Reading the interface of a minibinder against a Hint domain protein

The target is a Hint domain-containing protein from Hoeflea marina, and the sequence used here may represent just one of its domains.

Target sequence: MQSWIWAIPQPEGGKPCAHYSHGKVRIEAYEIKEDAPLTVTRPDDIILNIGRRSLKRLDGYRCLPNVIRTPLLDEPLSGIVSRFAGADVQYLPATVEARDGVTTRYRLARPLVHLPCLDPDRSDVSWVVPGESVAMARHIEFRPGCLGDRHFVRDSYTHFTVVSEALKDALLETRDPGLFFIEPENYYPIPF

The starting binder, a 64-residue minibinder: LKEFQEFEDRYYEVVALIKDEDPDLTPEEKAASLAERLEVLAEKLADFLEAYAEYQRSEGRRSQ

Predicted structure:
């Protein structure tokens, strides 16, 4: 079964990409990506922003692309993920700041299951911590059948969100412009 | 290392801005935003290098 990296779409047409509002939040971005329990009770525990863009730039985006490797989804897209993987996702309330206001219509779909999807023997990577965390991947191969019966996981090496083909296809049926999925073999170091 | 993840996130934010085609973003606004993001990127690089040096020292102590 083919597995897919949940990636950032190409930026043509001025597509928004949210970044993390460091220093304004109780929860740091790395905590969202760690394989550790996380408690979030208020939307302002997690703040992302679209910089100097207005809120209107989010019109039509059910998935808001972002740099923290964790899908940021409105309720309809969250529903699709939950249909396939509800027990494997923690939804975190989040605030998105723009030039002219804020929105809370998105929430982070944080994978609860971490799996060693990347095959270190067949991939070409540079390590931060050898055998544990990847600094840069020049070529990615996933272990065959790495997801098993799961649909929505975090790769323990790269912290990419990884999805089954069935979940990818269901999401893409919405035609949301914020969605982009890459085969591991087609990954390249610059996300767009 | 968490500091590497923070640095990497900020690198992607710089790339995203460079490639940004938003017609409402004036050249002056884009330049100002880029300067802000580059300053933060430099800060996170410094944080990562400090953390990596400490990681290396810790590994050296365990090897003795």
């Amino acid at each position: 079964m083919q597995s897919w990296i949940w990636a950032i779409p190409q930026p043509e047409g001025g597509k928004p990409c949210a970044h993390y509002s460091h220093g304004k939040v109780r929860i740091e971005a790395y905590e969202i990506k760690e394989d550790a329990p996380l408690t979030v009770t208020r939307p302002d525990d997690i703040i992302l922003n679209i910089g100097r863009r207005s809120l209107k730039r989010l019109d039509g985006y059910r998935c808001l692309p972002n740099v923290i490797r964790t899908p940021l989804l409105d309720e309809p897209l969250s529903g699709i993920v939950s249909r396939f993987a509800g027990a494997d996702v923690q939804y975190l309330p989040a605030t998105v700041e723009a030039r002219d206001g804020v929105t809370t219509r998105y929430r982070l779909a944080r994978p609860l299951v971490h799996l060693p999807c990347l095959d270190p023997d067949r991939s070409d990577v540079s390590w931060v911590v050898p055998g544990e965390s990847v600094a840069m991947a020049r070529h990615i191969e996933f272990r065959p059948g790495c997801l098993g019966d799961r649909h929505f996981v975090r790769d323990s090496y790269t912290h990419f969100t990884v999805v089954s083909e069935a979940l990818k296809d269901a999401l893409l049926e919405t035609r949301d412009p914020g969605l982009f999925f890459i085969e591991p073999e087609n990954y390249y170091p610059i996300p767009f | 290392l968490k500091e590497f993840q923070e640095f990497e996130d900020r690198y992607y934010e710089v790339v995203a801005l460079i490639k940004d085609e938003d017609p409402d973003l004036t050249p002056e606004e884009k330049a100002a935003s880029l300067a802000e993001r580059l300053e933060v990127l430099a800060e996170k690089l410094a944080d990562f290098l400090e953390a990596y040096a400490e990681y290396q020292r810790s590994e050296g102590r365990r090897s003795q």

The site spans helix, strand and loop. On the target, a helical stretch presents Ala29, Tyr30 and Lys33, strands supply His19, Tyr20, Val128 and Val129, and loops add Val67 and the positively charged Arg52, Arg53 and Arg69. The binder meets this surface with its first helix, the loop that follows and parts of its second helix.

All structures and outcomes here are computed predictions, and experiments might show something different. Each variant is compared with its parent, the best design up to that point.

1. Gln5Thr changes a residue in the binder's first helix that only grazes the target's Tyr30, Lys33 and His159. The variant ranks higher and becomes the parent. Thr5 rests against target Ala29 and Tyr30, and binder Asp9 gains a salt bridge to target Arg69. The compact, branched threonine probably fits against the target helix better than the long, flexible glutamine.

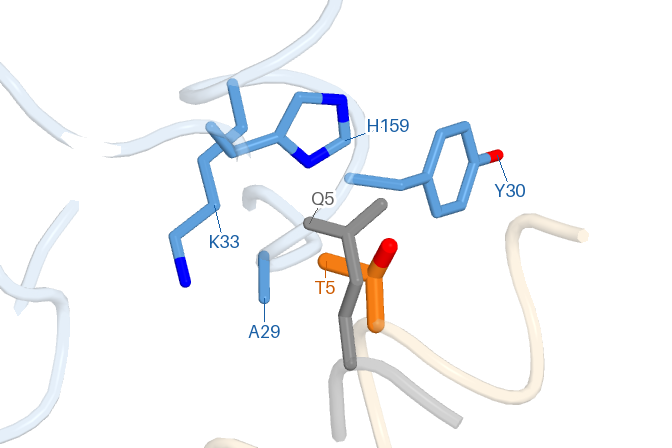
Gln5Thr, with the old side chain in gray, the new one in orange, and target Ala29, Tyr30, Lys33 and His159 in blue. The close-ups each come from a single predicted structure, whose polar contacts are dashed; the description keeps to bonds found in a majority of the models.

2. Glu8Asp shortens a first-helix acid that forms a salt bridge with target Arg69. It comes out ahead in the prediction and is carried forward. Asp8 keeps the bridge, while binder Tyr12 trades contact with target Pro191 for Ile8, and binder Arg37 gains a hydrogen bond to the backbone of target Tyr20. A shorter side chain may hold the same charge pair with less freedom to lose, though the shifts elsewhere could also contribute.

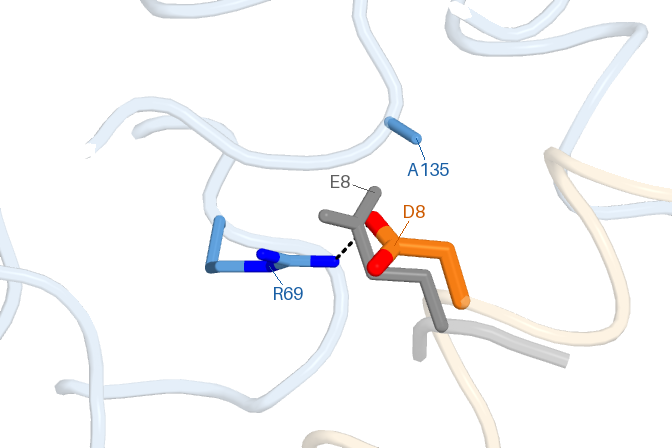
Glu8Asp beside target Arg69 and Ala135.

3. Further along the helix, Glu13Asp alters a residue that lies against target His19 and Val67 and hydrogen bonds to His19 and the Tyr20 backbone. This variant is predicted to bind more tightly, so Asp13 joins Thr5 and Asp8 in the parent. The aspartate retains the His19 hydrogen bond and nestles against Tyr20 and Val67. New hydrogen bonds link binder Thr5 to target Glu34, binder Asp20 to target His19, and binder Asp22 to the backbone of target Arg52, although binder Glu6 and Tyr12 let go of target Tyr30 and Ile8, respectively. The shorter acid seems to let the binder settle differently along the site.

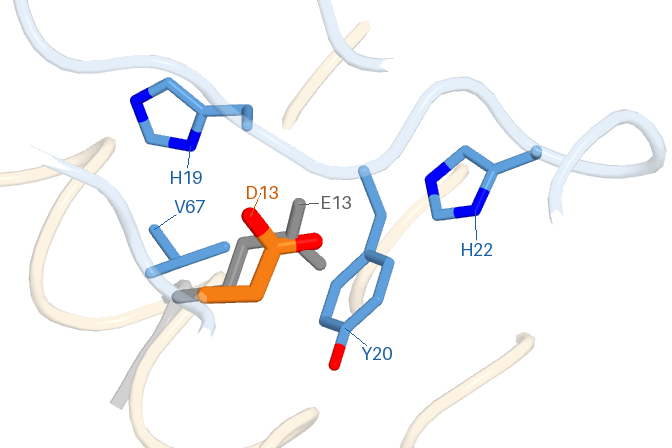
Glu13Asp among target His19, Tyr20, His22 and Val67.

4. Asp9Gly removes a first-helix side chain that hydrogen bonds to target Tyr20, touches Tyr20 and Ala29, and forms salt bridges with Lys33 and Arg69. The variant ranks far worse and is dropped. The prediction cannot place the binder reliably, so there are no new contacts to interpret. Losing the acid between these positive charges is a likely cause, and glycine may also loosen the helix.

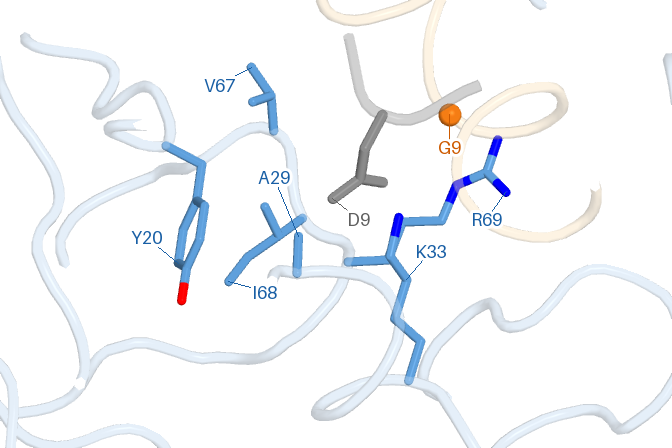
Asp9Gly with target Tyr20, Ala29, Lys33 and Arg69.

5. In the binder's second helix, Tyr55Leu replaces a ring that leans on target Val129. The ranking hardly moves, and the parent stays. Leu55 only brushes Val129. Binder Glu6 regains target Tyr30 and binder Lys44 pairs with target Glu28, while binder Thr5 loses its hydrogen bond to target Glu34. Either the ring contributes little or these changes offset one another.

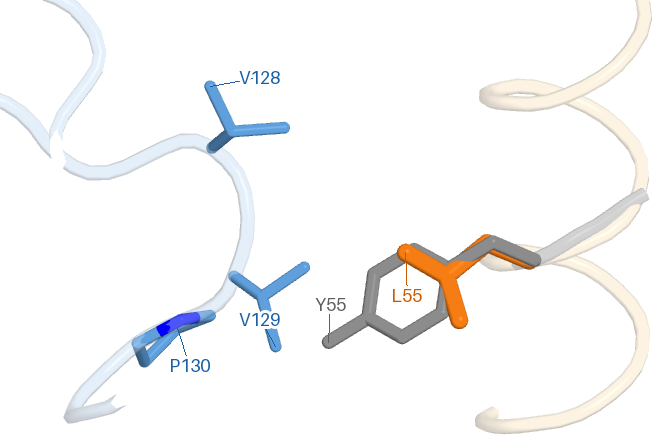
Tyr55Leu next to target Val128, Val129 and Pro130.

6. Glu6Gln neutralizes a first-helix acid that sits close to the like-charged target Glu28, touching it and Ala29 and hydrogen bonding to the Ala29 backbone. Predicted binding is essentially unchanged, and the mutation is not kept. Gln6 adds hydrogen bonds to target Glu28 and the Tyr30 backbone and rests on Tyr30, but binder Val40 loses contact with target His22. Relieving an apparent repulsion brings no net gain, perhaps because water already screens the charges.

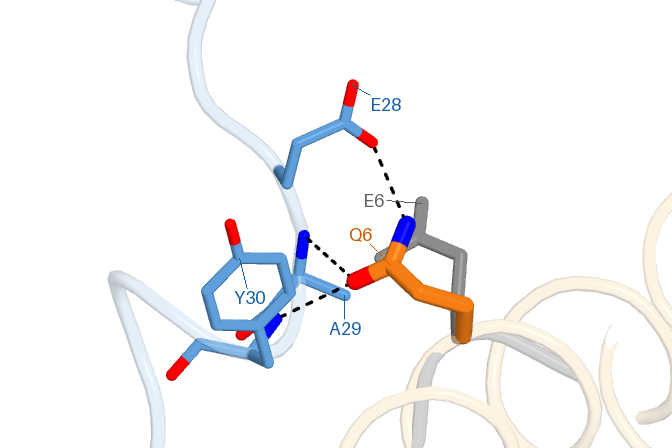
Glu6Gln alongside target Glu28, Ala29 and Tyr30.

7. Asp13Tyr puts an aromatic ring in place of the first-helix acid that hydrogen bonds to target His19 and contacts Tyr20 and Val67. It comes out far behind in the prediction, so Asp13 remains. Tyr13 touches His19 and Val67 but lacks the hydrogen bond. Further away, binder Thr5 loses target Ala29 and Glu34, and gains such as a salt bridge from binder Asp22 to target Arg57 do not compensate. Since aspartate also outranks glutamate, this spot appears to suit a short polar side chain, with a bulky one shifting the helix.

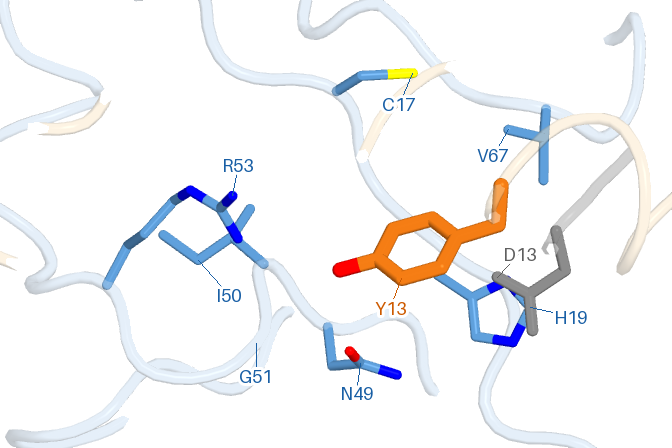
Asp13Tyr with target residues including Cys17, His19, Arg53 and Val67.

8. Leu17Tyr enlarges a first-helix residue that scarcely reaches target His19. The variant ranks level with the parent and is set aside. Tyr17 now lies against His19, binder Lys19 reaches target Phe192, and binder Lys44 pairs with target Glu28. These added contacts do not explain the flat result.

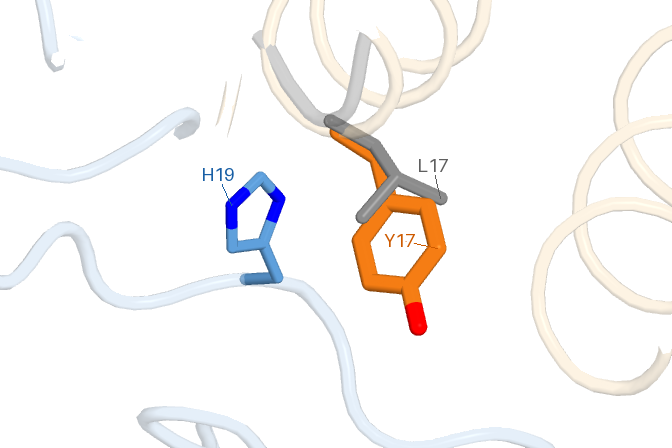
Leu17Tyr near target His19.

9. Tyr55Arg swaps the second-helix ring resting on target Val129 for a long, positive side chain. The prediction shows little difference, and Tyr55 is retained. Arg55 still contacts Val129, while binder Lys19 gains target Phe192 and binder Arg37 slips off target His19. With leucine also tolerated, the position seems to have no particular need for an aromatic ring.

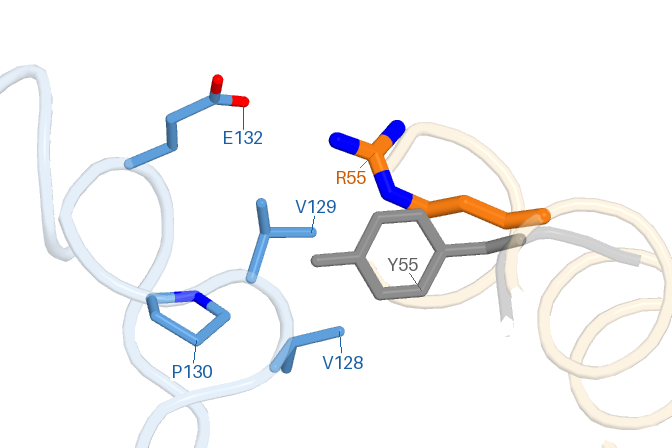
Tyr55Arg beside target Val128, Val129, Pro130 and Glu132.

10. In the binder's connecting loop, Asp24Glu lengthens an acid that touches target Arg52 and forms salt bridges with Arg57 and Arg99. It ranks about the same, leaving the parent in place. Glu24 keeps Arg52 and Arg99 but gives up Arg57, and binder Arg37 no longer rests on target His19. In this arginine-rich patch, carrying a negative charge may matter more than the exact pairing.

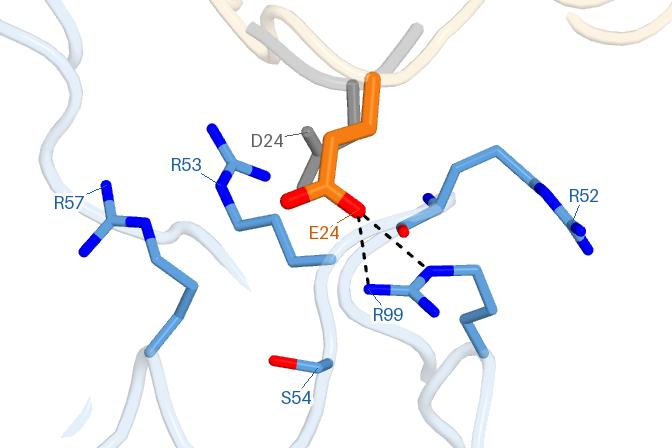
Asp24Glu among target Arg52, Arg53, Arg57 and Arg99.

11. Arg10Ala trims away a long first-helix side chain lying against target Tyr20. The variant comes out neither ahead nor behind and is not adopted. Ala10 has no lasting contact with the target, but binder Glu6 recovers target Tyr30 and binder Asp13 hydrogen bonds to target His22. The arginine looks dispensable, possibly because its neighbors adjust and alanine suits a helix well.

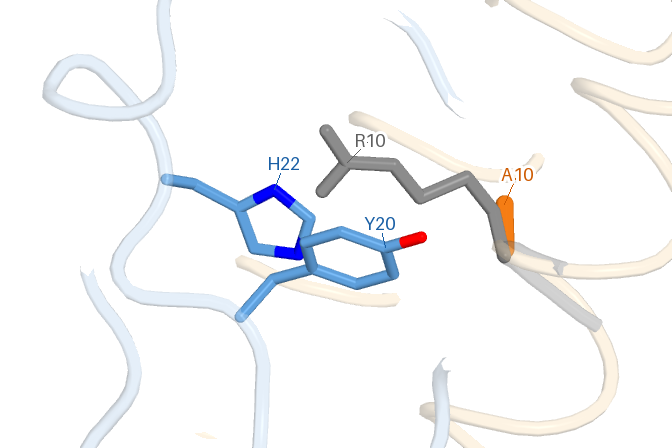
Arg10Ala with target Tyr20 and His22.

12. Near the start of the first helix, Lys2Val replaces a residue that rests on target Tyr30. The mutation is predicted to weaken binding greatly, and Lys2 stays. Val2 still touches Tyr30, but binder Thr5 loses target Ala29, Lys33 and Glu34. New contacts appear too, including a hydrogen bond from binder Tyr12 to target Arg69. Valine is short, uncharged and less comfortable in a helix, so it may unseat this end of the binder, though the contact at position 2 does not itself explain the drop.

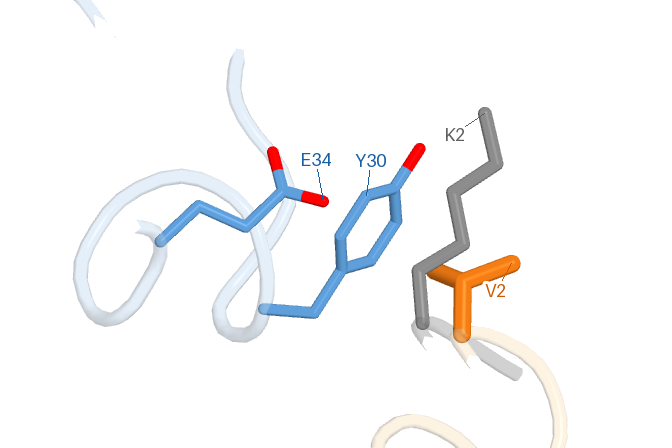
Lys2Val next to target Tyr30 and Glu34.

13. Tyr12Ile exchanges a first-helix ring lying across target Val67 and Arg69 for a branched aliphatic group. Its rank is close to the parent's, so the tyrosine is kept. Ile12 touches the same residues, while binder Glu6 and Asp13 gain hydrogen bonds to the target backbone at Tyr30 and Tyr20, respectively. Nonpolar bulk is probably what this position supplies, and either side chain can provide it.

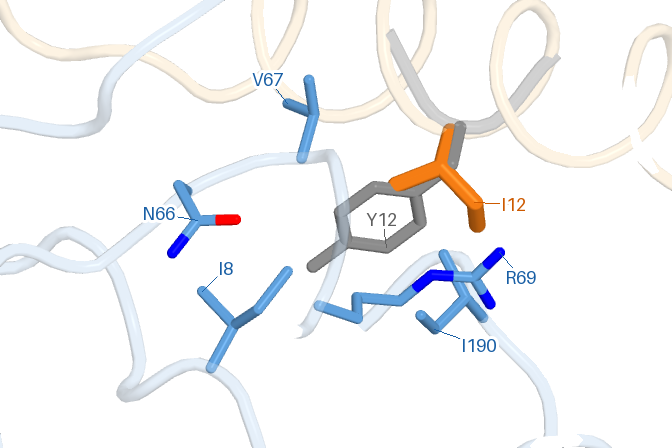
Tyr12Ile with target Ile8, Asn66, Val67, Arg69 and Ile190.

14. Lys19Glu reverses the charge of a residue at the end of the first helix that contacts target Pro11. Predicted binding holds steady, and the parent is unchanged. Glu19 leans on target Phe192 instead. Neither side chain forms a salt bridge with the target, which may be why the sign of the charge matters so little.

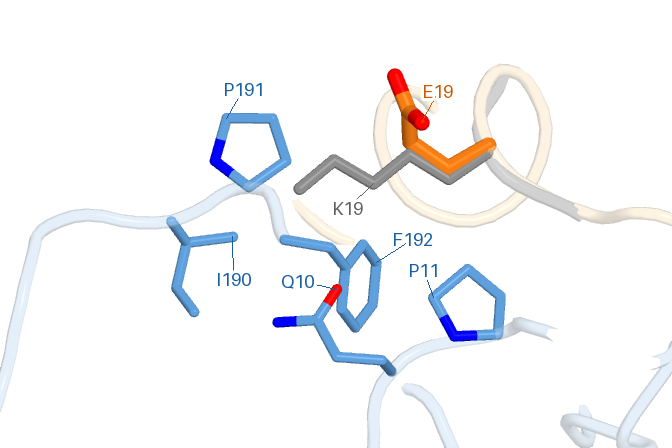
Lys19Glu near target Gln10, Pro11, Pro191 and Phe192.

15. Asp9Tyr places a large neutral ring where the first-helix acid bridges target Lys33 and Arg69, hydrogen bonds to Tyr20 and touches Ala29. The variant ranks much lower and is discarded. Tyr9 lies against target Tyr20, Ala29, Lys33, Ile68 and Arg69 and hydrogen bonds to the Ile68 backbone, but the salt bridges and the Tyr20 hydrogen bond are gone. Binder Thr5 and Arg37 also lose their hydrogen bonds to target Glu34 and the Tyr20 backbone. Taken with the glycine result, this suggests that the position depends on a small, charged group, which broad packing cannot replace.

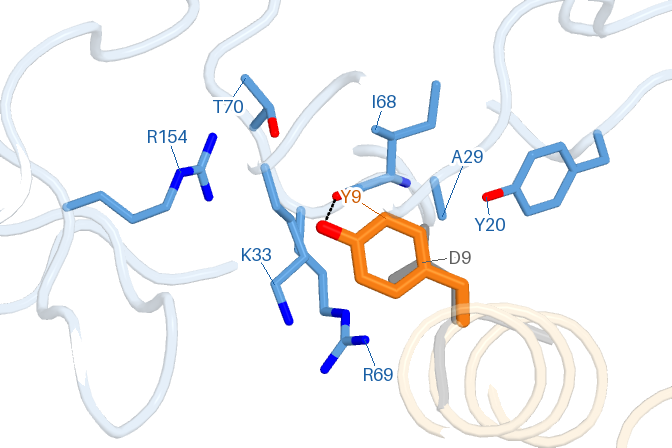
Asp9Tyr among target Tyr20, Ala29, Lys33, Ile68 and Arg69.

The best design overall is Gln5Thr/Glu8Asp/Glu13Asp, the parent since variant 3. It ranks far higher than the starting binder, and its interface is predicted with confidence.

Final sequence: LKEFTEFDDRYYDVVALIKDEDPDLTPEEKAASLAERLEVLAEKLADFLEAYAEYQRSEGRRSQ

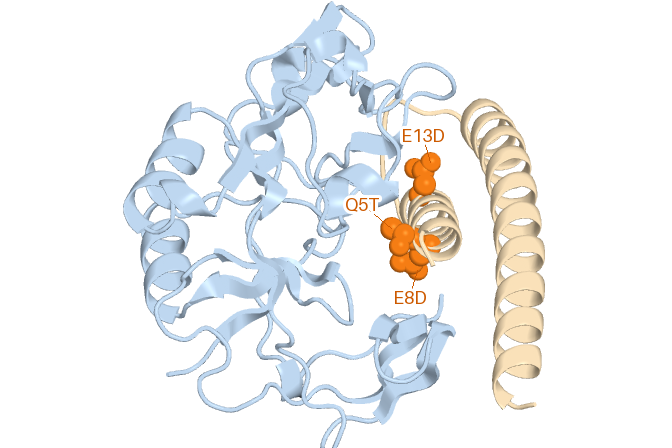
The whole final complex, with the target in pale blue, the binder in pale orange and the Gln5Thr/Glu8Asp/Glu13Asp side chains as orange spheres.

For this target, the predictions favor a binder whose first helix presents short, well-placed polar side chains. Binder Asp9 sits between target Lys33 and Arg69, binder Asp8 also pairs with that arginine, and binder Asp13 hydrogen bonds to target His19. At positions 8 and 13, aspartate is preferred to glutamate despite their identical charge. Against the target helix around Ala29 and Tyr30, the favored binder residues are a compact threonine at position 5 and lysine at position 2.

Around this core, the modelled binder turns an acidic loop toward target Arg52, Arg53, Arg57 and Arg99, and rests its own Phe4 and Phe48 on target Val128, though no variant tests whether these features are required. Binder position 12 accepts either tyrosine or isoleucine, and positions 6, 10, 17, 19, 24 and 55 tolerate the mutations tried without benefiting from them. The predictions argue against removing the acid at position 9, putting a bulky ring at 9 or 13, or placing valine at 2. They favor preserving the central salt bridges and hydrogen bonds over simply adding contact.